Target, a type II toxin-antitoxin system RelE/ParE family toxin: MEFYSVLLKPSVEKDFRGLPKAILSRVFSAIENLGEEPFPSKAAKLEGMDRTFRIRIGDYRIIYEVEKTKKVITILYVRHRREVYRRF

Starting binder, a nanobody (VHH): QVQLVESGGGLVQPRGSLRLSCAASGFTFGILYVSWYRQAPGKEREMVSTIKLYSGKTNYSDSVKGRFTISRDNAKNTVYLHMNSLKPEDTAVYYCNANSFGQNPWGQGTQVTVSS

Structure prediction before any mutation:
């Protein structure tokens, strides 16, 4: 019933501004659905990272963290697939 | 800053109807979902209904299913709660709450009183 709260790591606002408009729309729709279902089948858990997951939106990736007890999702990065590993 | 303003509360007879409004402003990237909560005196605040603003998908608590309808008007940045078949048990202050990417503001609340 209750949806997760969705927070942004501060740098993600810049990530959003750098996205093509069509990709931004798909990213927001995907994030909206994460609030209801934080573990969709298309999400992949990132190896070596606690509670951290990835969703693919075209050539872009949403990297996010889930805190189940507090029902919080934190969006960590939204970046082109070639740039994701530069930020770890 | 995201701000929410509720309106539409009042005194109504049992089995009557009201429409609550939650008007939003001040958001940068928009709002993901809006929820209505209510709190009766001496009780905990409880979720009533939620709407996802991008998909339009809705959820309801069991206590209001079939009687309340949540809806949106994205052009006006407003979410509505249509309350029908009101019961004395629905008497409460109704609050809207939004999730806007790190900001989870609450409105000021609007009183709904269903006379017994």
């Amino acid at each position: 019933m209750e949806f997760y709260s969705v927070l942004l790591k501060p740098s993600v606002e810049k990530d959003f501004r750098g996205l093509p408009k069509a990709i931004l729309s798909r990213v927001f729709s995907a994030i909206e659905n994460l609030g209801e279902e934080p573990f969709p089948s298309k999400a992949a858990k990132l190896e070596g990272m606690d509670r951290t997951f990835r969703i693919r939106i075209g050539d872009y990736r949403i990297i996010y963290e889930v805190e189940k007890t507090k029902k919080v999702i934190t969006i960590l990065y939204v970046r082109h697939r070639r740039e994701v590993y530069r930020r770890f | 800053q995201v701000q929410l303003v509720e309106s539409g509360g009042g005194l109504v007879q049992p089995r009557g109807s009201l429409r609550l409004s939650c008007a939003a402003s001040g958001f940068t990237f928009g709002i993901l979902y809006v929820s209505w909560y209510r709190q009766a005196p001496g009780k905990e605040r409880e979720m009533v209904s939620t709407i996802k603003l991008y998909s339009g998908k809705t959820n309801y608590s069991d206590s209001v299913k079939g009687r309340f309808t949540i809806s949106r008007d994205n052009a006006k940045n407003t979410v509505y709660l249509h309350m029908n078949s009101l019961k004395p048990e629905d008497t409460a202050v109704y609050y809207c709450n939004a999730n806007s990417f790190g900001q989870n503001p609450w409105g000021q609340g609007t009183q709904v009183t269903v006379s017994s």

The site combines a helical face of the target (including E13, F16, F28, I31, E32, N33 and E36), a strand (V6 to L8), and loop residues M1 and F3. In the starting binder, F29, L32 and F101 cover the hydrophobic patch around target V6 and F28, while Y33 lies against target F3. The binder's CDR2 backbone hydrogen-bonds to target E32, and its K52 forms a salt bridge with target E36.

All structures and outcomes here are inferred from computed models rather than measured. Numbering is sequential along each chain, not by an antibody scheme. Substitutions are always in the binder, and each variant is compared with the reference, the best design so far.

Q: What does L32Y/Y54L/F101H do to the starting design?

A: It is predicted to impair binding severely. Originally, L32 in CDR1 rests on target V6, I31 and E32, Y54 in CDR2 on target F28 and E32, and F101 in CDR3 on target V6, L8 and F28. The variant has no reliable modelled placement, so the loss cannot be traced to one substitution.

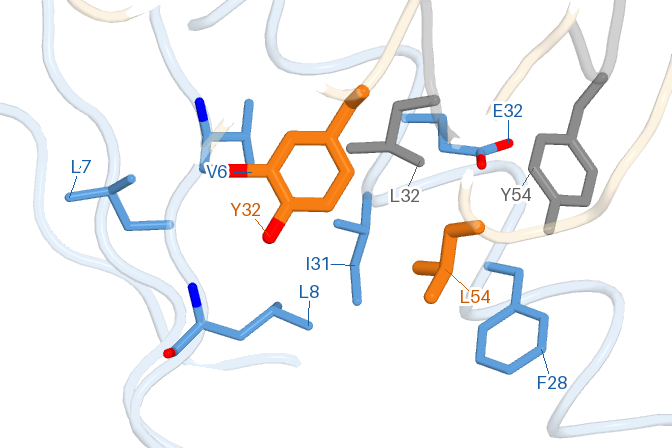
L32Y and Y54L near target V6, F28, I31 and E32, with old side chains gray, new ones orange and target residues blue. Here and below, any dashes link polar atoms that lie close in one sampled model; the discussion ignores those that don't recur across predictions.

Q: How does S55T/F101G fare?

A: This is a much poorer predicted binder, again without a dependable pose. Threonine adds a methyl group where CDR2 bonds to target E32, and glycine removes the whole ring from the hydrophobic patch. Losing the ring seems the likelier cause.

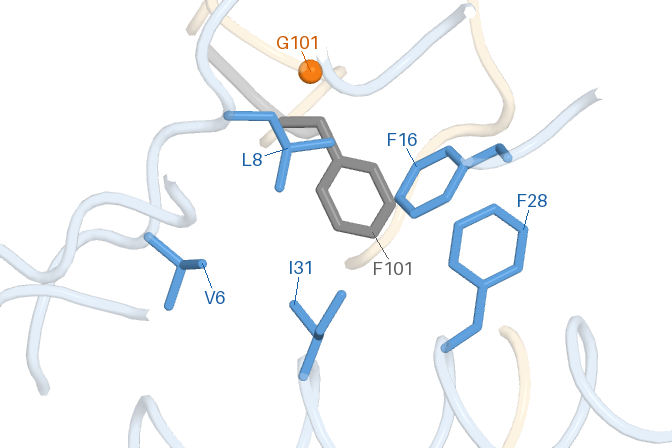
F101G beside target V6, L8, F16, F28 and I31.

Q: What about L32R/L53I?

A: The pair is predicted to be deleterious, and its placement is uncertain. Arginine brings a charge to a position that touched target V6 and I31, which may be costly. Isoleucine adds branching beside the CDR2 backbone that bonded to target E32.

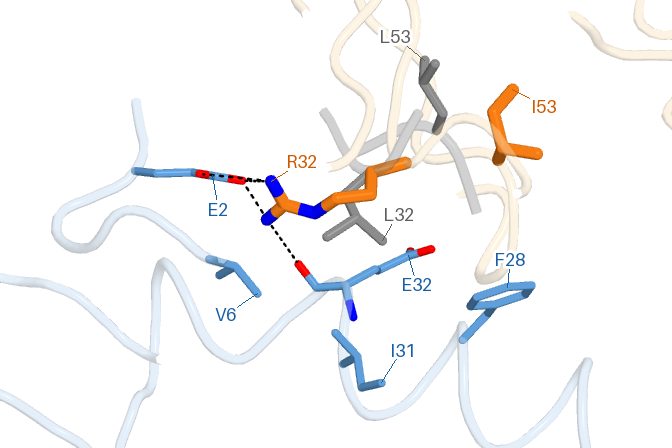
L32R and L53I near target V6, F28, I31 and E32.

Q: What follows from L53M/N59Y, both in CDR2?

A: Predicted binding improves greatly, and this variant becomes the reference. M53 keeps the backbone hydrogen bond to target E32. Where N59 only grazed target F3 and E36, Y59 lies against target M1, F3 and E36 and hydrogen-bonds to that glutamate. A ring with a polar tip suits this mixed surface and probably explains the gain, although the two substitutions are not separated.

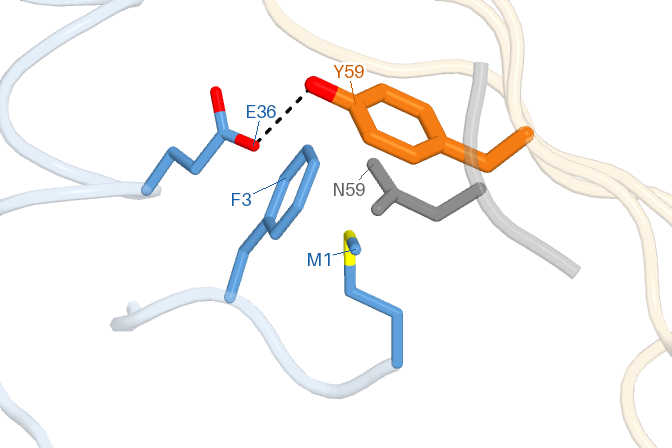
N59Y with target M1, F3 and E36.

Q: How does the new reference respond to N99Y/F101L in CDR3?

A: The effect is predicted to be strongly deleterious. Y99 rests on target S5, which asparagine only brushed. L101 still reaches target L8 and F28 and adds F16, but loses V6, while binder K52 leaves target F3. Leucine may fill the patch less well than a ring, or the tyrosine may be disruptive.

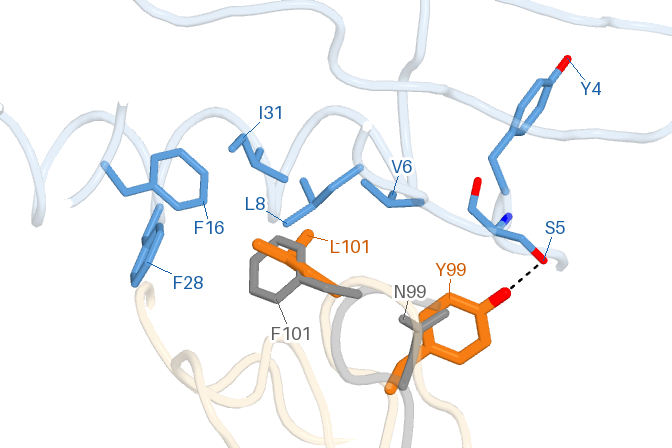
F101L and N99Y near target S5, V6, L8, F16 and F28.

Q: And Y54R/F101L/N104G?

A: Predicted binding is much poorer. The binder shifts, and L101 leaves the hydrophobic patch for target F3 and S5. R54 retains the contacts with target F28 and E32 but not S29, and G104 gives up a faint touch on target S5. F101L is shared with the previous variant, which casts suspicion on it.

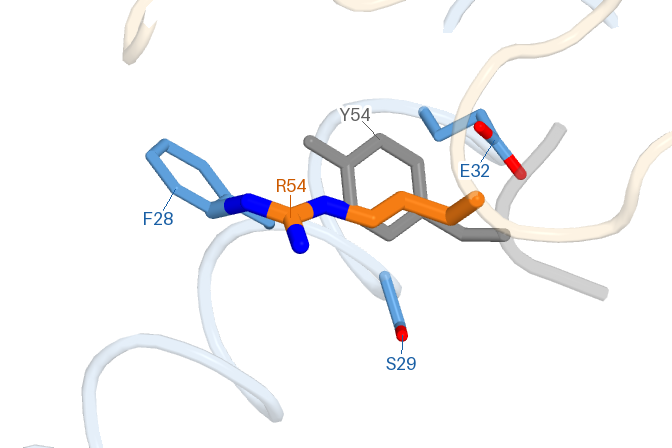
Y54R beside target F28, S29 and E32.

Q: What happens with F29I/Y33L in CDR1?

A: This pair is predicted to be beneficial and is carried into the reference. F29 touched target L8, E13, F16, R17 and F28, whereas I29 touches only F28. L33 loses tyrosine's hydrogen bonds to the target backbone, but keeps target F3 and E32 and adds V6.

The binder settles differently, with its L32 on target F28 and I31 and its framework M47 on target F3. This repacking may help, though the contacts do not clearly explain the gain.

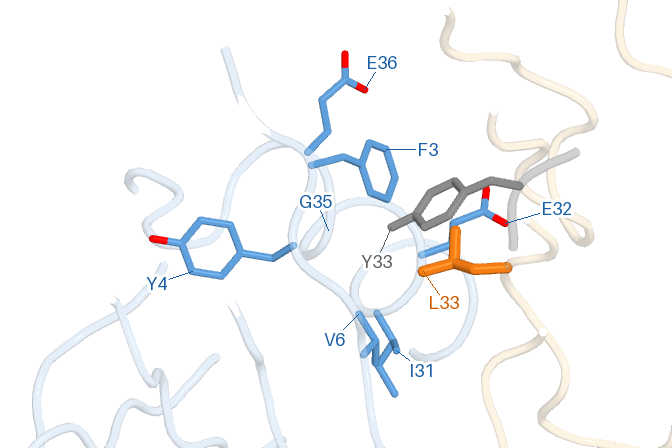
Y33L among target F3, V6, E32 and G35.

Q: What is the effect of V34M/S55Y on this reference?

A: It is predicted to impair binding. Position 34 in CDR1 makes no lasting target contact with either side chain. S55 hydrogen-bonded to target E32 through both backbone and side chain, whereas Y55 only rests on target S29. Binder Y54 also loses target S29 and E32, so a looser hold on the helix is a plausible cause in this setting.

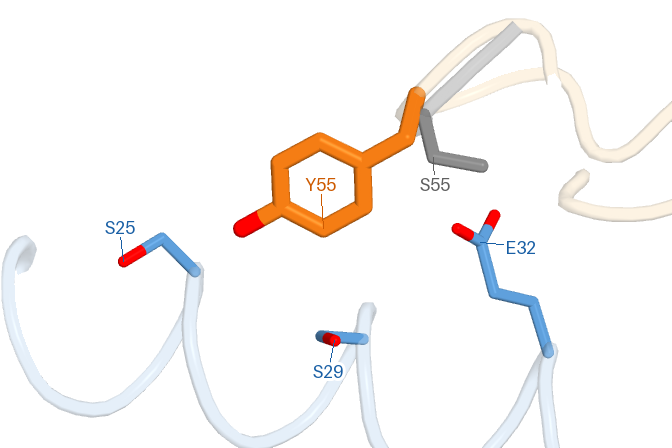
S55Y near target S25, S29 and E32.

Q: What if the pair is S55Y/N99R?

A: That is a far poorer predicted binder. Y55 keeps the backbone bond to target E32 but lacks serine's side-chain bond. N99 lay against target V6, while the long, charged R99 only skims target F3 and S5. The pose moves, and binder L33 loses target V6 and E32.

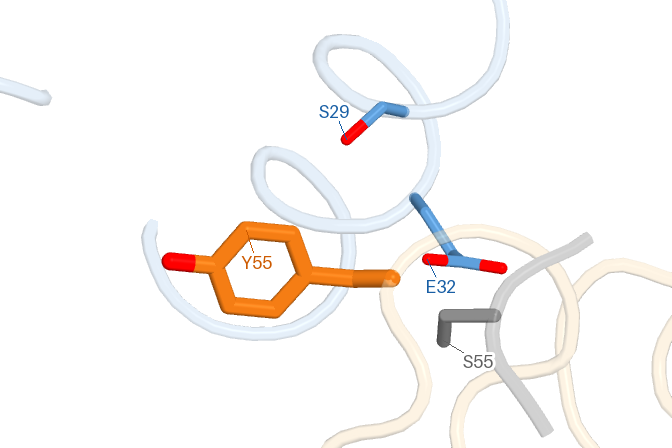
S55Y beside target S29 and E32.

Q: How does I29S/Y59K/N104Q compare?

A: It is predicted to be highly deleterious. Binder S29 trades packing on target F28 for a hydrogen bond to target E13. K59 forms a salt bridge with target E36, but gives up tyrosine's contacts with target M1 and F3. Q104 loses asparagine's bond to the backbone of target V6, and the binder shifts. The new polar pairings apparently cannot repay these losses.

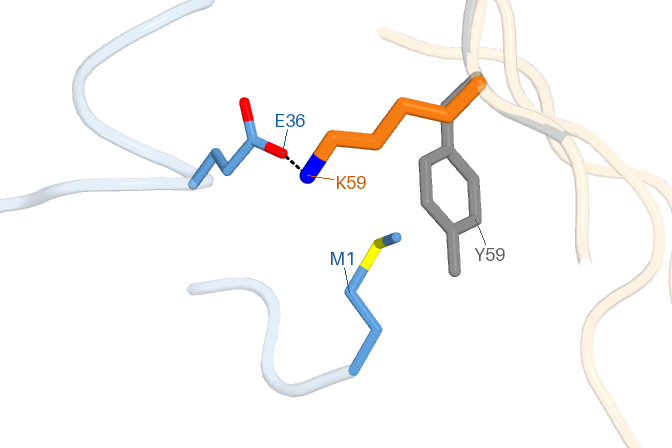
Y59K near target M1 and E36, with the old binder laid onto the new pose.

Q: What does S100R/G102V do in CDR3?

A: Predicted binding falls sharply. In the reference, both positions form backbone-to-backbone hydrogen bonds with target L8. R100 keeps its bond, but V102 is left only grazing target L7 and L8, and binder F101 loses target V12 and E13. Glycine's small size and flexibility may be what lets the loop meet the strand.

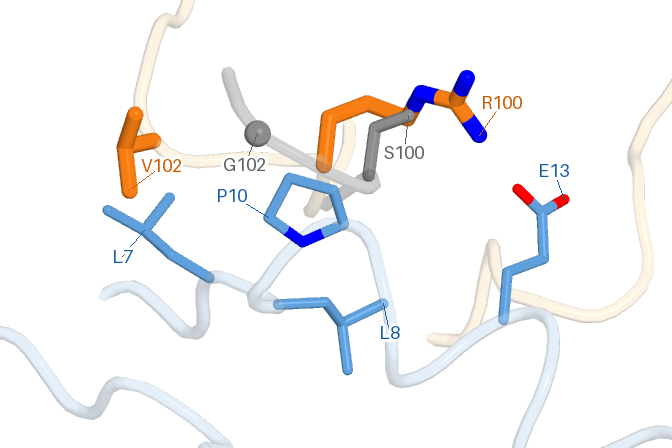
G102V and S100R near target L7, L8, P10 and E13.

Q: What comes of L33I/Y54W?

A: The variant is a much poorer predicted binder. L33 touched target F3, V6 and E32, but its isomer holds no steady contact. W54 keeps most of tyrosine's contacts, except for packing on target E32. As the pose shifts, binder L32 leaves target F28 and I31. Side-chain shape therefore seems to matter as well as hydrophobicity.

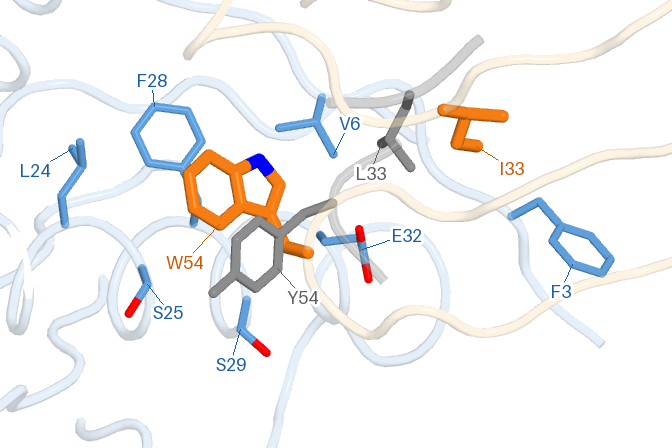
Y54W and L33I near target F3, V6, S25, F28, S29 and E32.

Q: What about L33Y/Y59N, which restores two starting residues?

A: It is predicted to impair binding greatly. Y33 leaves target V6, lies on target F3, E32 and G35, and bonds to the backbone of target Y4 in a shifted pose. N59 hydrogen-bonds to target E36 but no longer covers M1 and F3. Because the earlier large gain arose with Y33 present, losing Y59 is the likelier cause.

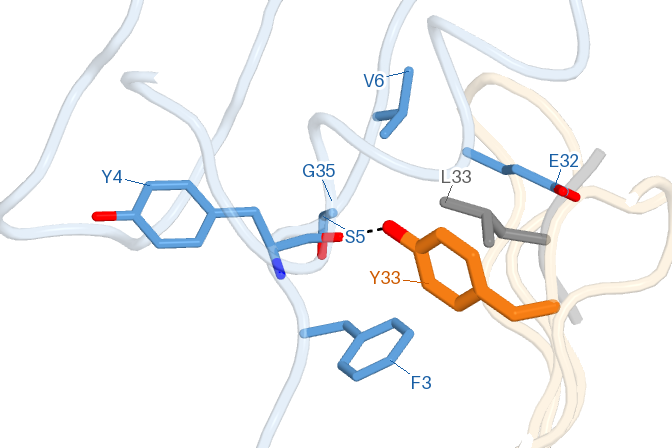
L33Y among target F3, Y4, V6, E32 and G35.

Q: How does L33Y/V34M/S55Y fare?

A: It is predicted to improve binding and becomes the reference. Y33 gives up target V6, keeps F3 and E32, and hydrogen-bonds to the E32 backbone. Y55 lies on target S29 and N33 while keeping its backbone bond to target E32, and M34 stays off the interface. The pose shifts, returning binder L32 to target V6 and E32.

V34M/S55Y alone was predicted to be deleterious on the same reference, so L33Y makes the difference in this background. Tyrosine may favor a pose that accommodates Y55.

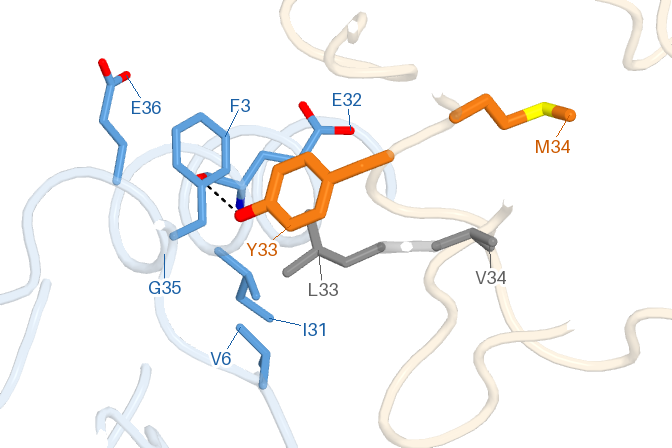
L33Y and V34M near target F3, V6, I31, E32 and G35.

Q: What does G30E/T50A/Y54L do to this reference?

A: It is a poorer predicted binder. E30 in CDR1 gains packing on target F28, and A50 in CDR2 on target F3, where the old residues hardly met the target. L54 keeps target F28 and E32 but loses S25 and S29. Reduced coverage of the helix may outweigh the additions.

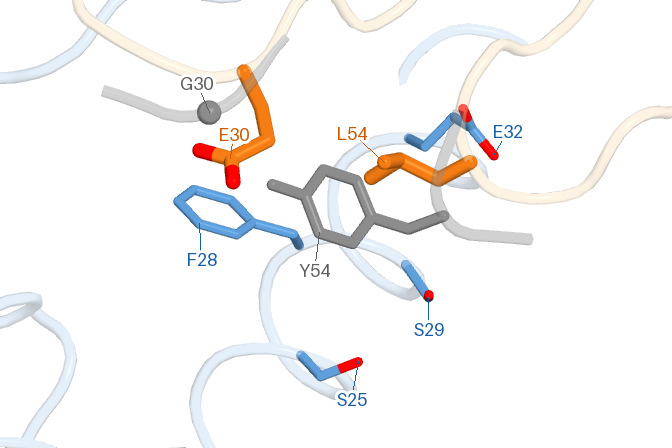
Y54L and G30E near target S25, F28, S29 and E32.

Q: And Y33E/Y55N?

A: The pair is predicted to be strongly deleterious. Binder E33 loses tyrosine's hold on target F3 and E32, and binder K52 stops packing on both. N55 leaves target S29, though it contacts target E32 and hydrogen-bonds to target N33. Glutamate is probably a poor match for a spot between a phenyl ring and another negative charge.

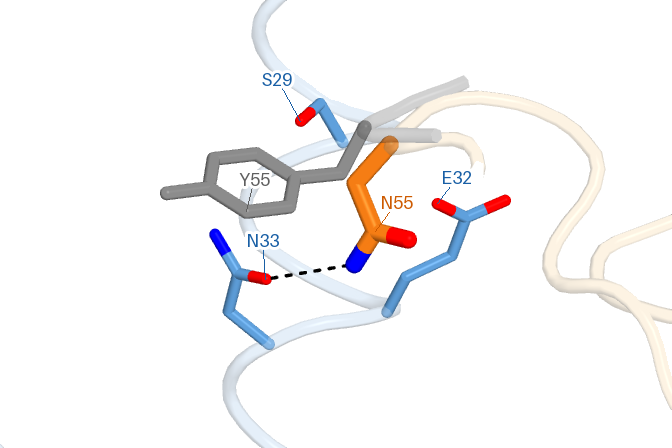
Y55N beside target S29, E32 and N33.

Q: How does Y59W/F101L turn out?

A: Predicted binding is far poorer, with no trustworthy pose. Tryptophan is bulkier and lacks the hydroxyl of Y59, which bonded to target E36. Leucine replaces a ring that spanned target V6, L8, F16, F28 and I31. Either could be responsible, though every variant that replaces F101 fares much worse.

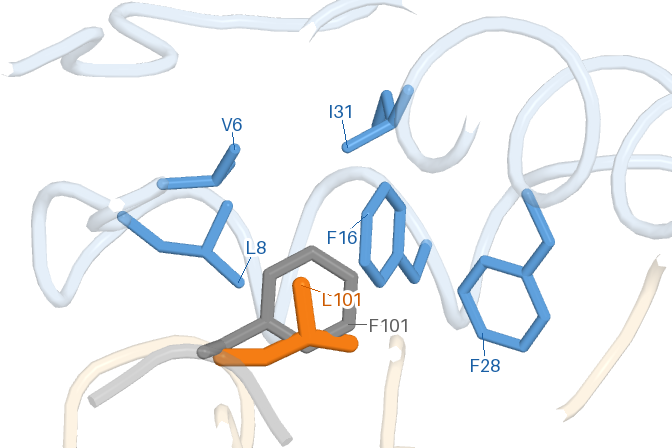
F101L among target V6, L8, F16, F28 and I31.

Q: What is the effect of Y33G/T50V?

A: It is predicted to impair binding heavily, and the binder cannot be placed reliably. T50 only brushed target M1, whereas Y33 covered target F3 and E32. Removing that side chain probably leaves a gap, although valine's contribution is unknown.

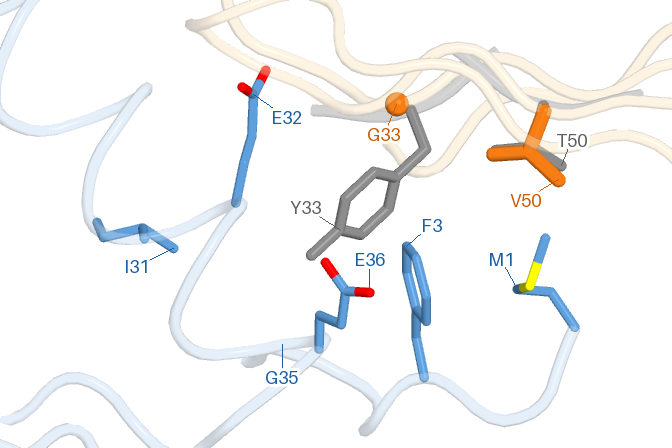
Y33G and T50V near target M1, F3, E32 and E36, with the variant laid onto the earlier design's pose.

Q: What happens with G30L/Y59L?

A: This is a much poorer predicted binder whose placement is uncertain. Leucine adds bulk at position 30, where glycine just grazed target F28. At position 59, it offers neither a ring for target M1 and F3 nor a hydrogen-bond donor for target E36. Either change may contribute.

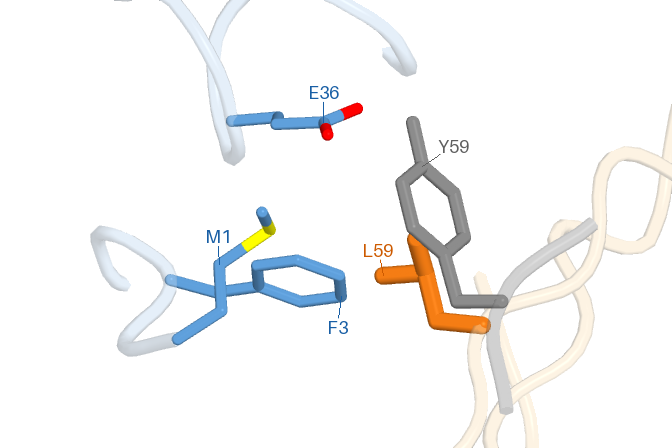
Y59L beside target M1, F3 and E36.

The best design overall is the reference reached with L33Y/V34M/S55Y. It differs from the start by F29I/V34M/L53M/S55Y/N59Y and is a far better predicted binder, with a confidently modelled interface.

Its sequence is: QVQLVESGGGLVQPRGSLRLSCAASGFTIGILYMSWYRQAPGKEREMVSTIKMYYGKTYYSDSVKGRFTISRDNAKNTVYLHMNSLKPEDTAVYYCNANSFGQNPWGQGTQVTVSS

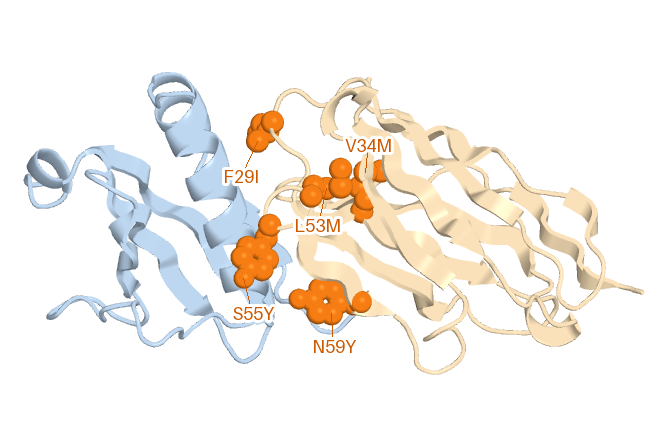
The final complex, with the target pale blue, the binder pale orange and side chains that differ from the start as orange spheres.

Against this target, the predictions favor covering two hydrophobic areas while holding the acidic helix between them. Binder F101 fills the patch formed by target V6, L8, F16, F28 and I31, flanked by the aliphatic I29 and L32. Binder Y59 covers target M1 and F3 and bonds to target E36. Position 33 favors tyrosine or leucine against target F3 and E32, with tyrosine preferred alongside M34 and Y55.

Along the helix, the favored arrangement has binder K52 paired with target E36, the backbone of positions 53 to 55 bonded to target E32, and tyrosines at 54 and 55 lying on the surface. Glycine at 102 appears to let CDR3 bond to the target strand.

The predictions argue against replacing binder F101 or Y59, enlarging G102, putting a charge at 32, or using glycine, glutamate or isoleucine at 33. Because substitutions came in groups, these preferences are inferences, and the same change can fare differently beside different neighbors.